# Mutating an antibody Fv against a Meliponini peptidyl-tRNA hydrolase

## The starting design

The binder is an antibody Fv directed at a peptidyl-tRNA hydrolase from Meliponini, possibly a single domain of that protein.

Target: MKYRNKNQCGERKSNKSINPLINRRQPDPLQYVFYAILNTDLQMNQGIAAANIAIALMFLYNKLETNNVKCQYIDCWKRNGQRIIILKGYDHKHLKYLQEEVKFLALGTYVVRNKWNRNGTIKVLAVFGQKEYLQEVFEGLSYLR

Starting design: VH: EVQLVESGGGLVQPGGSLRLSCAASEFTLSNYFISWVRQAPGKGLEWVSVIYPSGSTDYADSVKGRFTISRDSSKNTLYLQMNSLRAEDTAVYYCARGEGIKGFQYWGQGTLVTVSS VL: DIQMTQPPSPLFASVGDRVTITCRASQSIGKLLAWYQQKPGKAPKLLIYKASSLQSGVPSRFSGSGSETEFTLTISSLQPDDFATYYCQQYFMLPFTFGQGTKVEIK

Numbering runs sequentially along each chain. Every structure, and every gain, loss or tie reported here, is a computational estimate rather than a measurement.

The Fv sits mainly across two helical stretches of the target. Heavy-chain Phe33 and Tyr52 rest against target Tyr97 and Glu100, while heavy-chain Asp58 pairs with target Lys96. The light chain's third binding loop covers target Tyr90, His94 and Tyr97, and its first and second reach the acidic target residues Glu139 and Glu136.

## Heavy-chain Phe33Trp + Tyr52Arg

Phe33Trp + Tyr52Arg is predicted to weaken the interaction greatly. Both original rings lie against target Tyr97 and Glu100, with Phe33 also reaching target Glu101. The mutant has no reliable pose. A bulkier ring may crowd this patch, and a flexible arginine may cover it poorly, but the two effects cannot be separated.

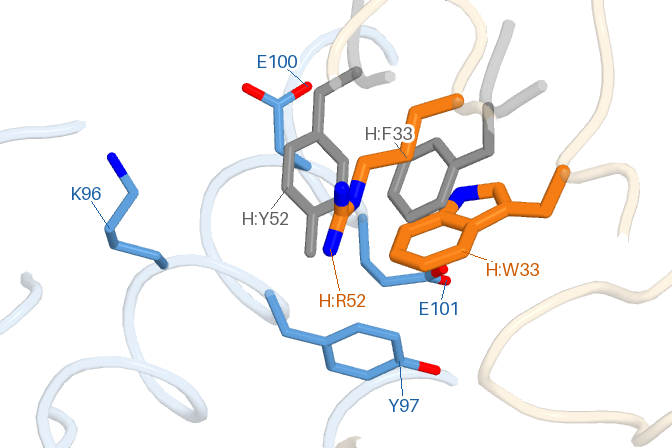
Heavy-chain Phe33Trp + Tyr52Arg with target Lys96, Tyr97, Glu100 and Glu101; old side chains are gray, new ones orange and target residues blue. These views use one predicted model apiece and draw its polar contacts as dashes; only those that persist from model to model count as bonds in the text.

## Heavy-chain Asn31Val + Asp58Ser

Asn31Val + Asp58Ser yields a binder expected to grip far less firmly than the current lead. Asn31 only grazes target Phe104, whereas Asp58 forms a salt bridge with target Lys96. Losing that charge is the likelier cause, although the mutant cannot be placed with confidence.

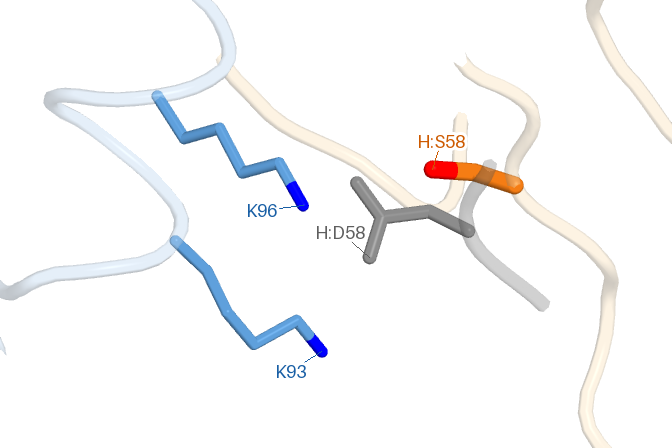
Heavy-chain Asp58Ser with target Lys93 and Lys96.

## Heavy-chain Tyr52Ile + light-chain Leu32Gly + Tyr91Phe

With Tyr52Ile + Leu32Gly + Tyr91Phe applied, predicted binding falls sharply. Isoleucine removes the ring lying on target Tyr97 and Glu100, and glycine removes a side chain skimming target Glu136, Val137 and Glu139. Light-chain Tyr91 bonds to target Tyr97 through backbone, which phenylalanine could in principle preserve. No dependable pose emerges to distinguish these effects.

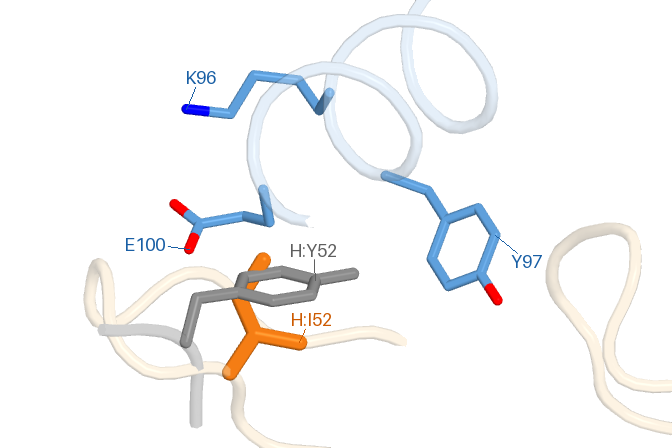
Heavy-chain Tyr52Ile with target Lys96, Tyr97 and Glu100.

## Heavy-chain Ser56Asp + Ile101Arg + light-chain Lys31Arg

In the Ser56Asp + Ile101Arg + Lys31Arg mutant, the modelled association is stronger than in the current lead. Heavy-chain Asp56 turns a marginal contact into a salt bridge with target Lys96. Heavy-chain Arg101 lies against target Glu101 and Val137, where isoleucine met Glu136 and Val137. Light-chain Arg31 keeps the contact with target Glu139 and adds a salt bridge to it.

Elsewhere, heavy-chain Pro53 reaches target Lys103, and light-chain Gln27 hydrogen-bonds to target Tyr90. Each new side chain faces an opposite charge, which plausibly explains their joint benefit. All three are carried forward.

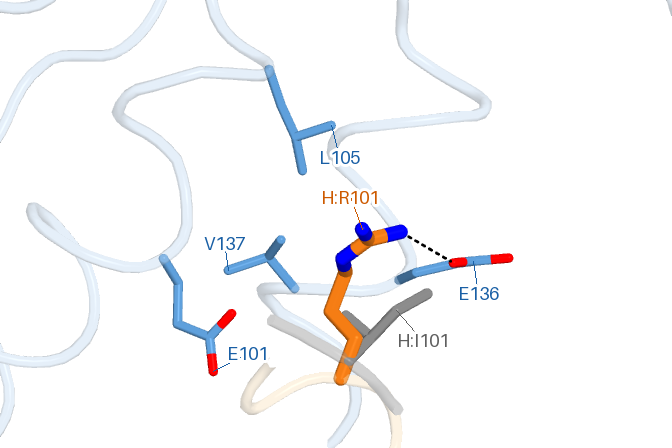
Heavy-chain Ile101Arg with target Glu101, Leu105, Glu136 and Val137.

## Heavy-chain Ser54Asp + light-chain Lys50Gln

In silico, the affinity of Ser54Asp + Lys50Gln drops far below the current lead's. Heavy-chain Ser54 hydrogen-bonds to target Glu100, which would probably repel an aspartate. Light-chain Lys50 forms a salt bridge with target Glu136 that neutral glutamine cannot reproduce. Either change could matter, and the mutant's placement is uncertain.

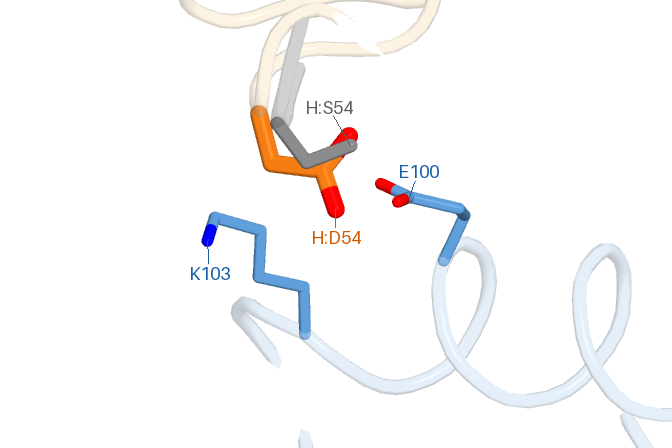
Heavy-chain Ser54Asp, laid onto the earlier design's pose, with target Glu100 and Lys103.

## Heavy-chain Tyr52Arg + Asp58Asn

For Tyr52Arg + Asp58Asn, predicted affinity is much worse. The ring over target Tyr97 and Glu100 goes, as does the charge of Asp58, which touches target Lys93 and pairs with Lys96. No trustworthy pose results, but a more positive loop would seem ill suited to these lysines.

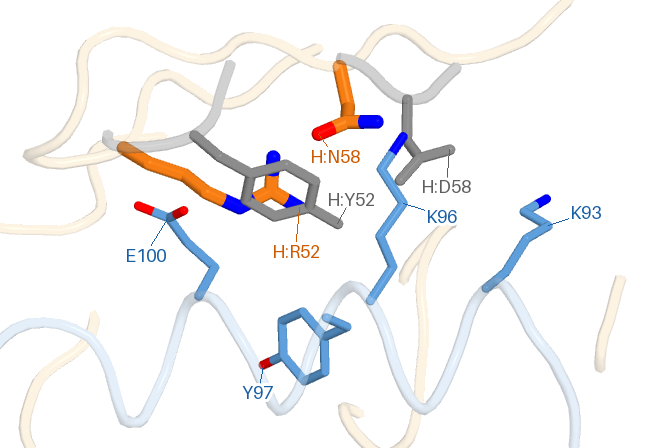
Heavy-chain Tyr52Arg + Asp58Asn with target Lys93, Lys96, Tyr97 and Glu100.

## Heavy-chain Glu99Asp + light-chain Leu32Lys

Glu99Asp + Leu32Lys is computed to strengthen the interaction. Light-chain Leu32 only brushes target Glu136 and Glu139, whereas lysine forms a salt bridge with target Glu101 and hydrogen-bonds to the backbone of target Glu136 and Val137. An amine suits this cluster of oxygen atoms.

Heavy-chain position 99 moves from no steady contact to grazing target Tyr97. Heavy-chain Tyr52 gains contact with target Lys96, while heavy-chain Arg101 leaves target Val137. The lysine is the likelier contributor, though it is not tested alone. Both mutations join the current lead.

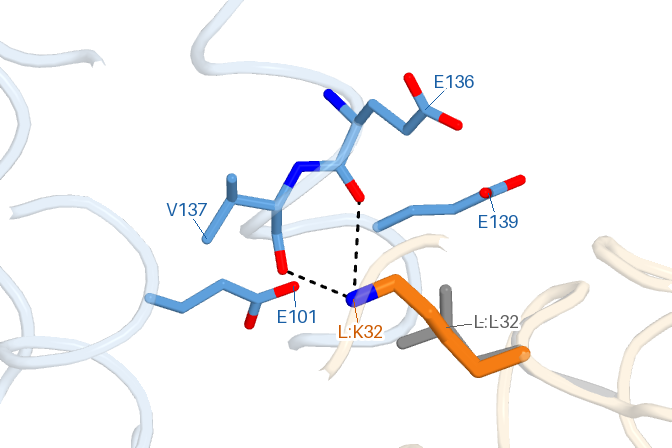
Light-chain Leu32Lys with target Glu101, Glu136, Val137 and Glu139.

## Heavy-chain Tyr52Phe + Asp56Ser + light-chain Lys32Leu

Tyr52Phe + Asp56Ser + Lys32Leu gives a binder predicted to hold much less firmly. Heavy-chain Phe52 still covers target Tyr97 and Glu100 but loses target Lys96, which heavy-chain Ser56 scarcely reaches. Heavy-chain Asp58 also loses its salt bridge to that lysine. Light-chain Leu32 gives up the bonds to target Glu101, Glu136 and Val137. Two polar networks erode together, so the lost tyrosine hydroxyl cannot be singled out.

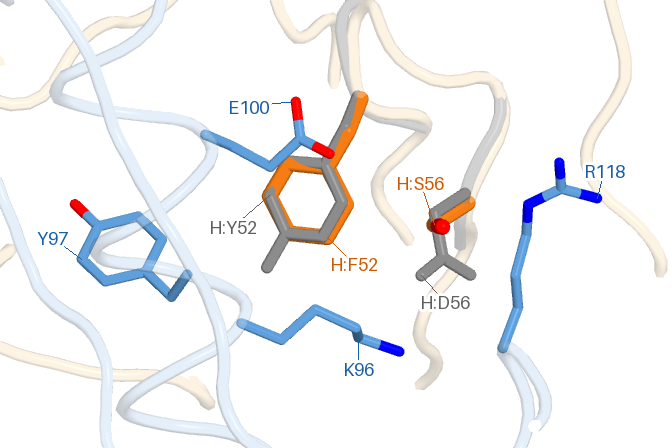
Heavy-chain Tyr52Phe + Asp56Ser with target Lys96, Tyr97, Glu100 and Arg118.

## Light-chain Ser53Thr + Phe96Tyr

When Ser53Thr + Phe96Tyr is introduced, modelled binding stays about level. Neither residue at position 53 engages the target steadily. Tyr96 keeps the ring contact with target Tyr97 and adds a hydrogen bond, and light-chain Leu94 now also touches that residue. Possibly offsetting this, light-chain Arg31 loses its salt bridge and heavy-chain Asp99 sits near the like-charged target Glu101. Neither mutation is kept.

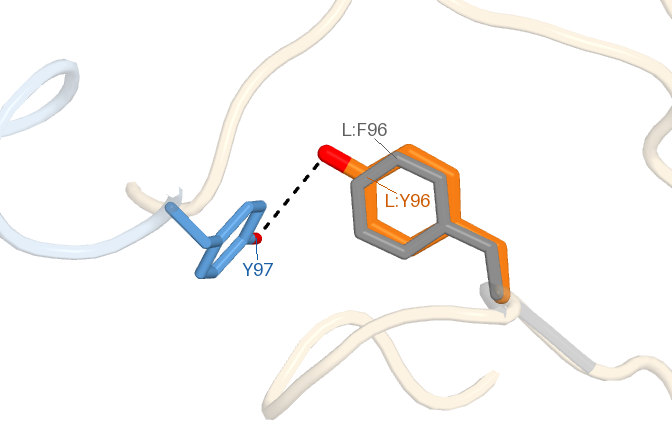
Light-chain Phe96Tyr with target Tyr97.

## Heavy-chain Tyr52Asn + Pro53Thr + light-chain Tyr91His

In the Tyr52Asn + Pro53Thr + Tyr91His mutant, the predicted association is far weaker than in the current lead. Heavy-chain Asn52 retains target Glu100 but loses Lys96 and Tyr97, and light-chain His91 lacks the backbone hydrogen bond to target Tyr97. Heavy-chain Thr53 stays against target Phe104, as proline does, and hydrogen-bonds to target Glu100 and Lys103. These new polar contacts apparently cannot make up for the looser hold on target Lys96 and Tyr97.

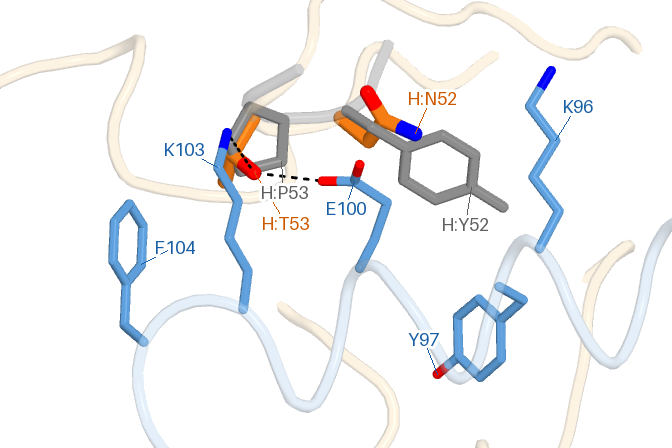
Heavy-chain Pro53Thr + Tyr52Asn with target Lys96, Tyr97, Glu100, Lys103 and Phe104.

## Heavy-chain Leu29Ile + light-chain Phe96Tyr

The computed affinity of Leu29Ile + Phe96Tyr is on par with the current lead's. Heavy-chain position 29 makes no steady target contact either way. Light-chain Tyr96 again hydrogen-bonds to target Tyr97, while light-chain Lys32 loses its salt bridge with target Glu101. The current lead stands.

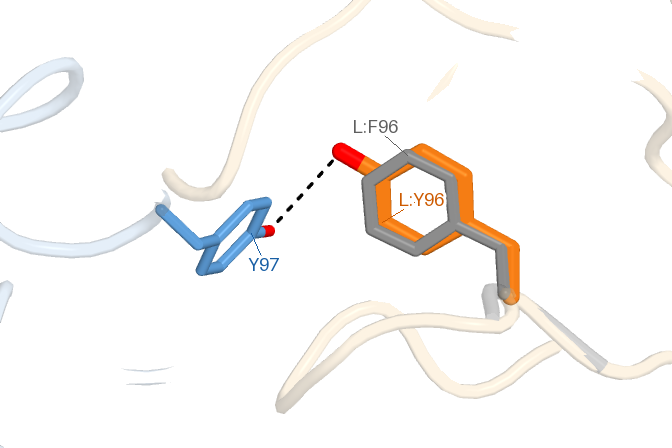
Light-chain Phe96Tyr with target Tyr97.

## Heavy-chain Asn31Leu + light-chain Arg31Lys

With Asn31Leu + Arg31Lys, expected affinity is roughly maintained. Heavy-chain Leu31, like asparagine, only skims target Phe104. Light-chain Lys31 stays against target Glu139, exchanging a salt bridge for a backbone hydrogen bond, and light-chain Lys32 loses its pairing with target Glu101. Neither bridge therefore seems indispensable. The mutations are not retained.

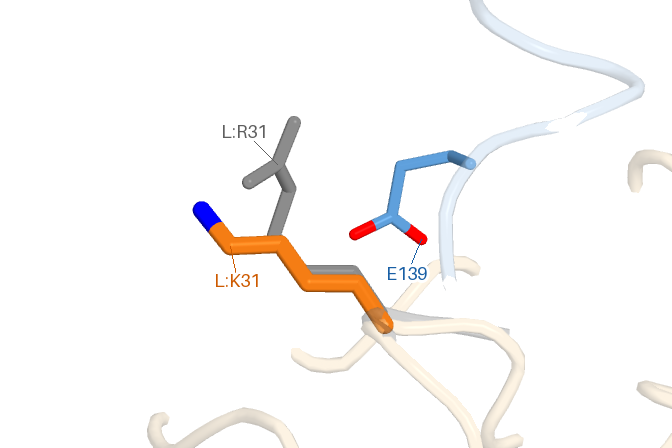
Light-chain Arg31Lys with target Glu139.

## Heavy-chain Leu29Ile + Lys102Ser + light-chain Phe96Tyr

Leu29Ile + Lys102Ser + Phe96Tyr leaves the predicted interaction essentially unchanged. Neither heavy-chain position engages the target steadily, before or after. Light-chain Tyr96 makes its hydrogen bond to target Tyr97, this time with no salt bridge lost. The contacts do not explain the tie; perhaps the bond merely repays the cost of taking a hydroxyl out of water. The current lead is kept.

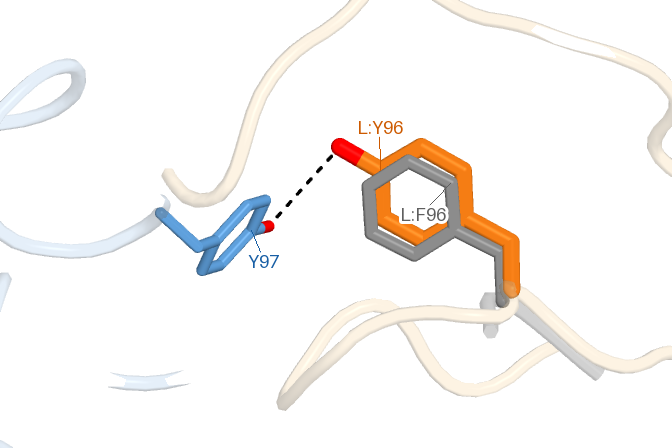
Light-chain Phe96Tyr with target Tyr97.

## Heavy-chain Leu29Ile + light-chain Ser53Thr + Phe96Tyr

Leu29Ile + Ser53Thr + Phe96Tyr produces a binder modelled to grip about as firmly as the current lead. Heavy-chain Ile29 and light-chain Thr53 find no lasting target contact. The hydrogen bond from light-chain Tyr96 to target Tyr97 returns, while light-chain Arg31 and Lys32 lose their salt bridges. Again the hydroxyl brings no evident net benefit, and nothing is carried forward.

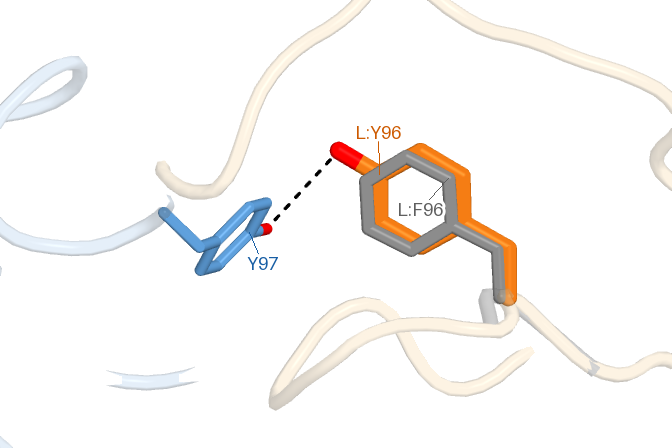
Light-chain Phe96Tyr with target Tyr97.

## The final design

The best design carries heavy-chain Ser56Asp + Glu99Asp + Ile101Arg and light-chain Lys31Arg + Leu32Lys. It is predicted to bind far better than the starting design, with a confidently modelled interface.

Final design: VH: EVQLVESGGGLVQPGGSLRLSCAASEFTLSNYFISWVRQAPGKGLEWVSVIYPSGDTDYADSVKGRFTISRDSSKNTLYLQMNSLRAEDTAVYYCARGDGRKGFQYWGQGTLVTVSS VL: DIQMTQPPSPLFASVGDRVTITCRASQSIGRKLAWYQQKPGKAPKLLIYKASSLQSGVPSRFSGSGSETEFTLTISSLQPDDFATYYCQQYFMLPFTFGQGTKVEIK

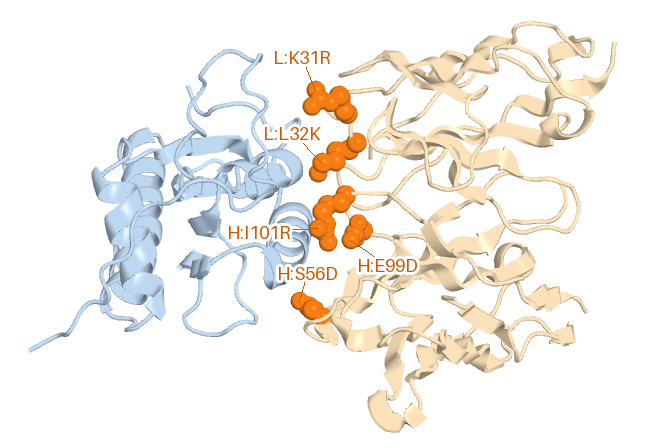
The whole final complex, with the target pale blue, the binder pale orange and side chains that differ from the start as orange spheres.

## What the target wants from a binder

The predictions favor an aromatic core flanked by complementary charges. Heavy-chain Phe33 and Tyr52 and light-chain Tyr91 surround target Tyr97, and light-chain position 96 accepts phenylalanine or tyrosine there. Light-chain Phe92 and Met93 supply nonpolar cover for target Tyr90 and His94.

Around target Lys96, the predictions favor aspartates at heavy-chain positions 56 and 58. Toward target Glu101, Glu136 and Glu139, they favor positive side chains: heavy-chain Arg101, light-chain Lys32 and Lys50, and either arginine or lysine at light-chain position 31.

They disfavor replacing heavy-chain Tyr52, neutralizing heavy-chain Asp58 or light-chain Lys50, and putting an acid at heavy-chain position 54 beside target Glu100, although each of these changes appears only alongside others. The substitutions tried at heavy-chain positions 29 and 102 and light-chain position 53, which lack steady target contact, offer no predicted gain.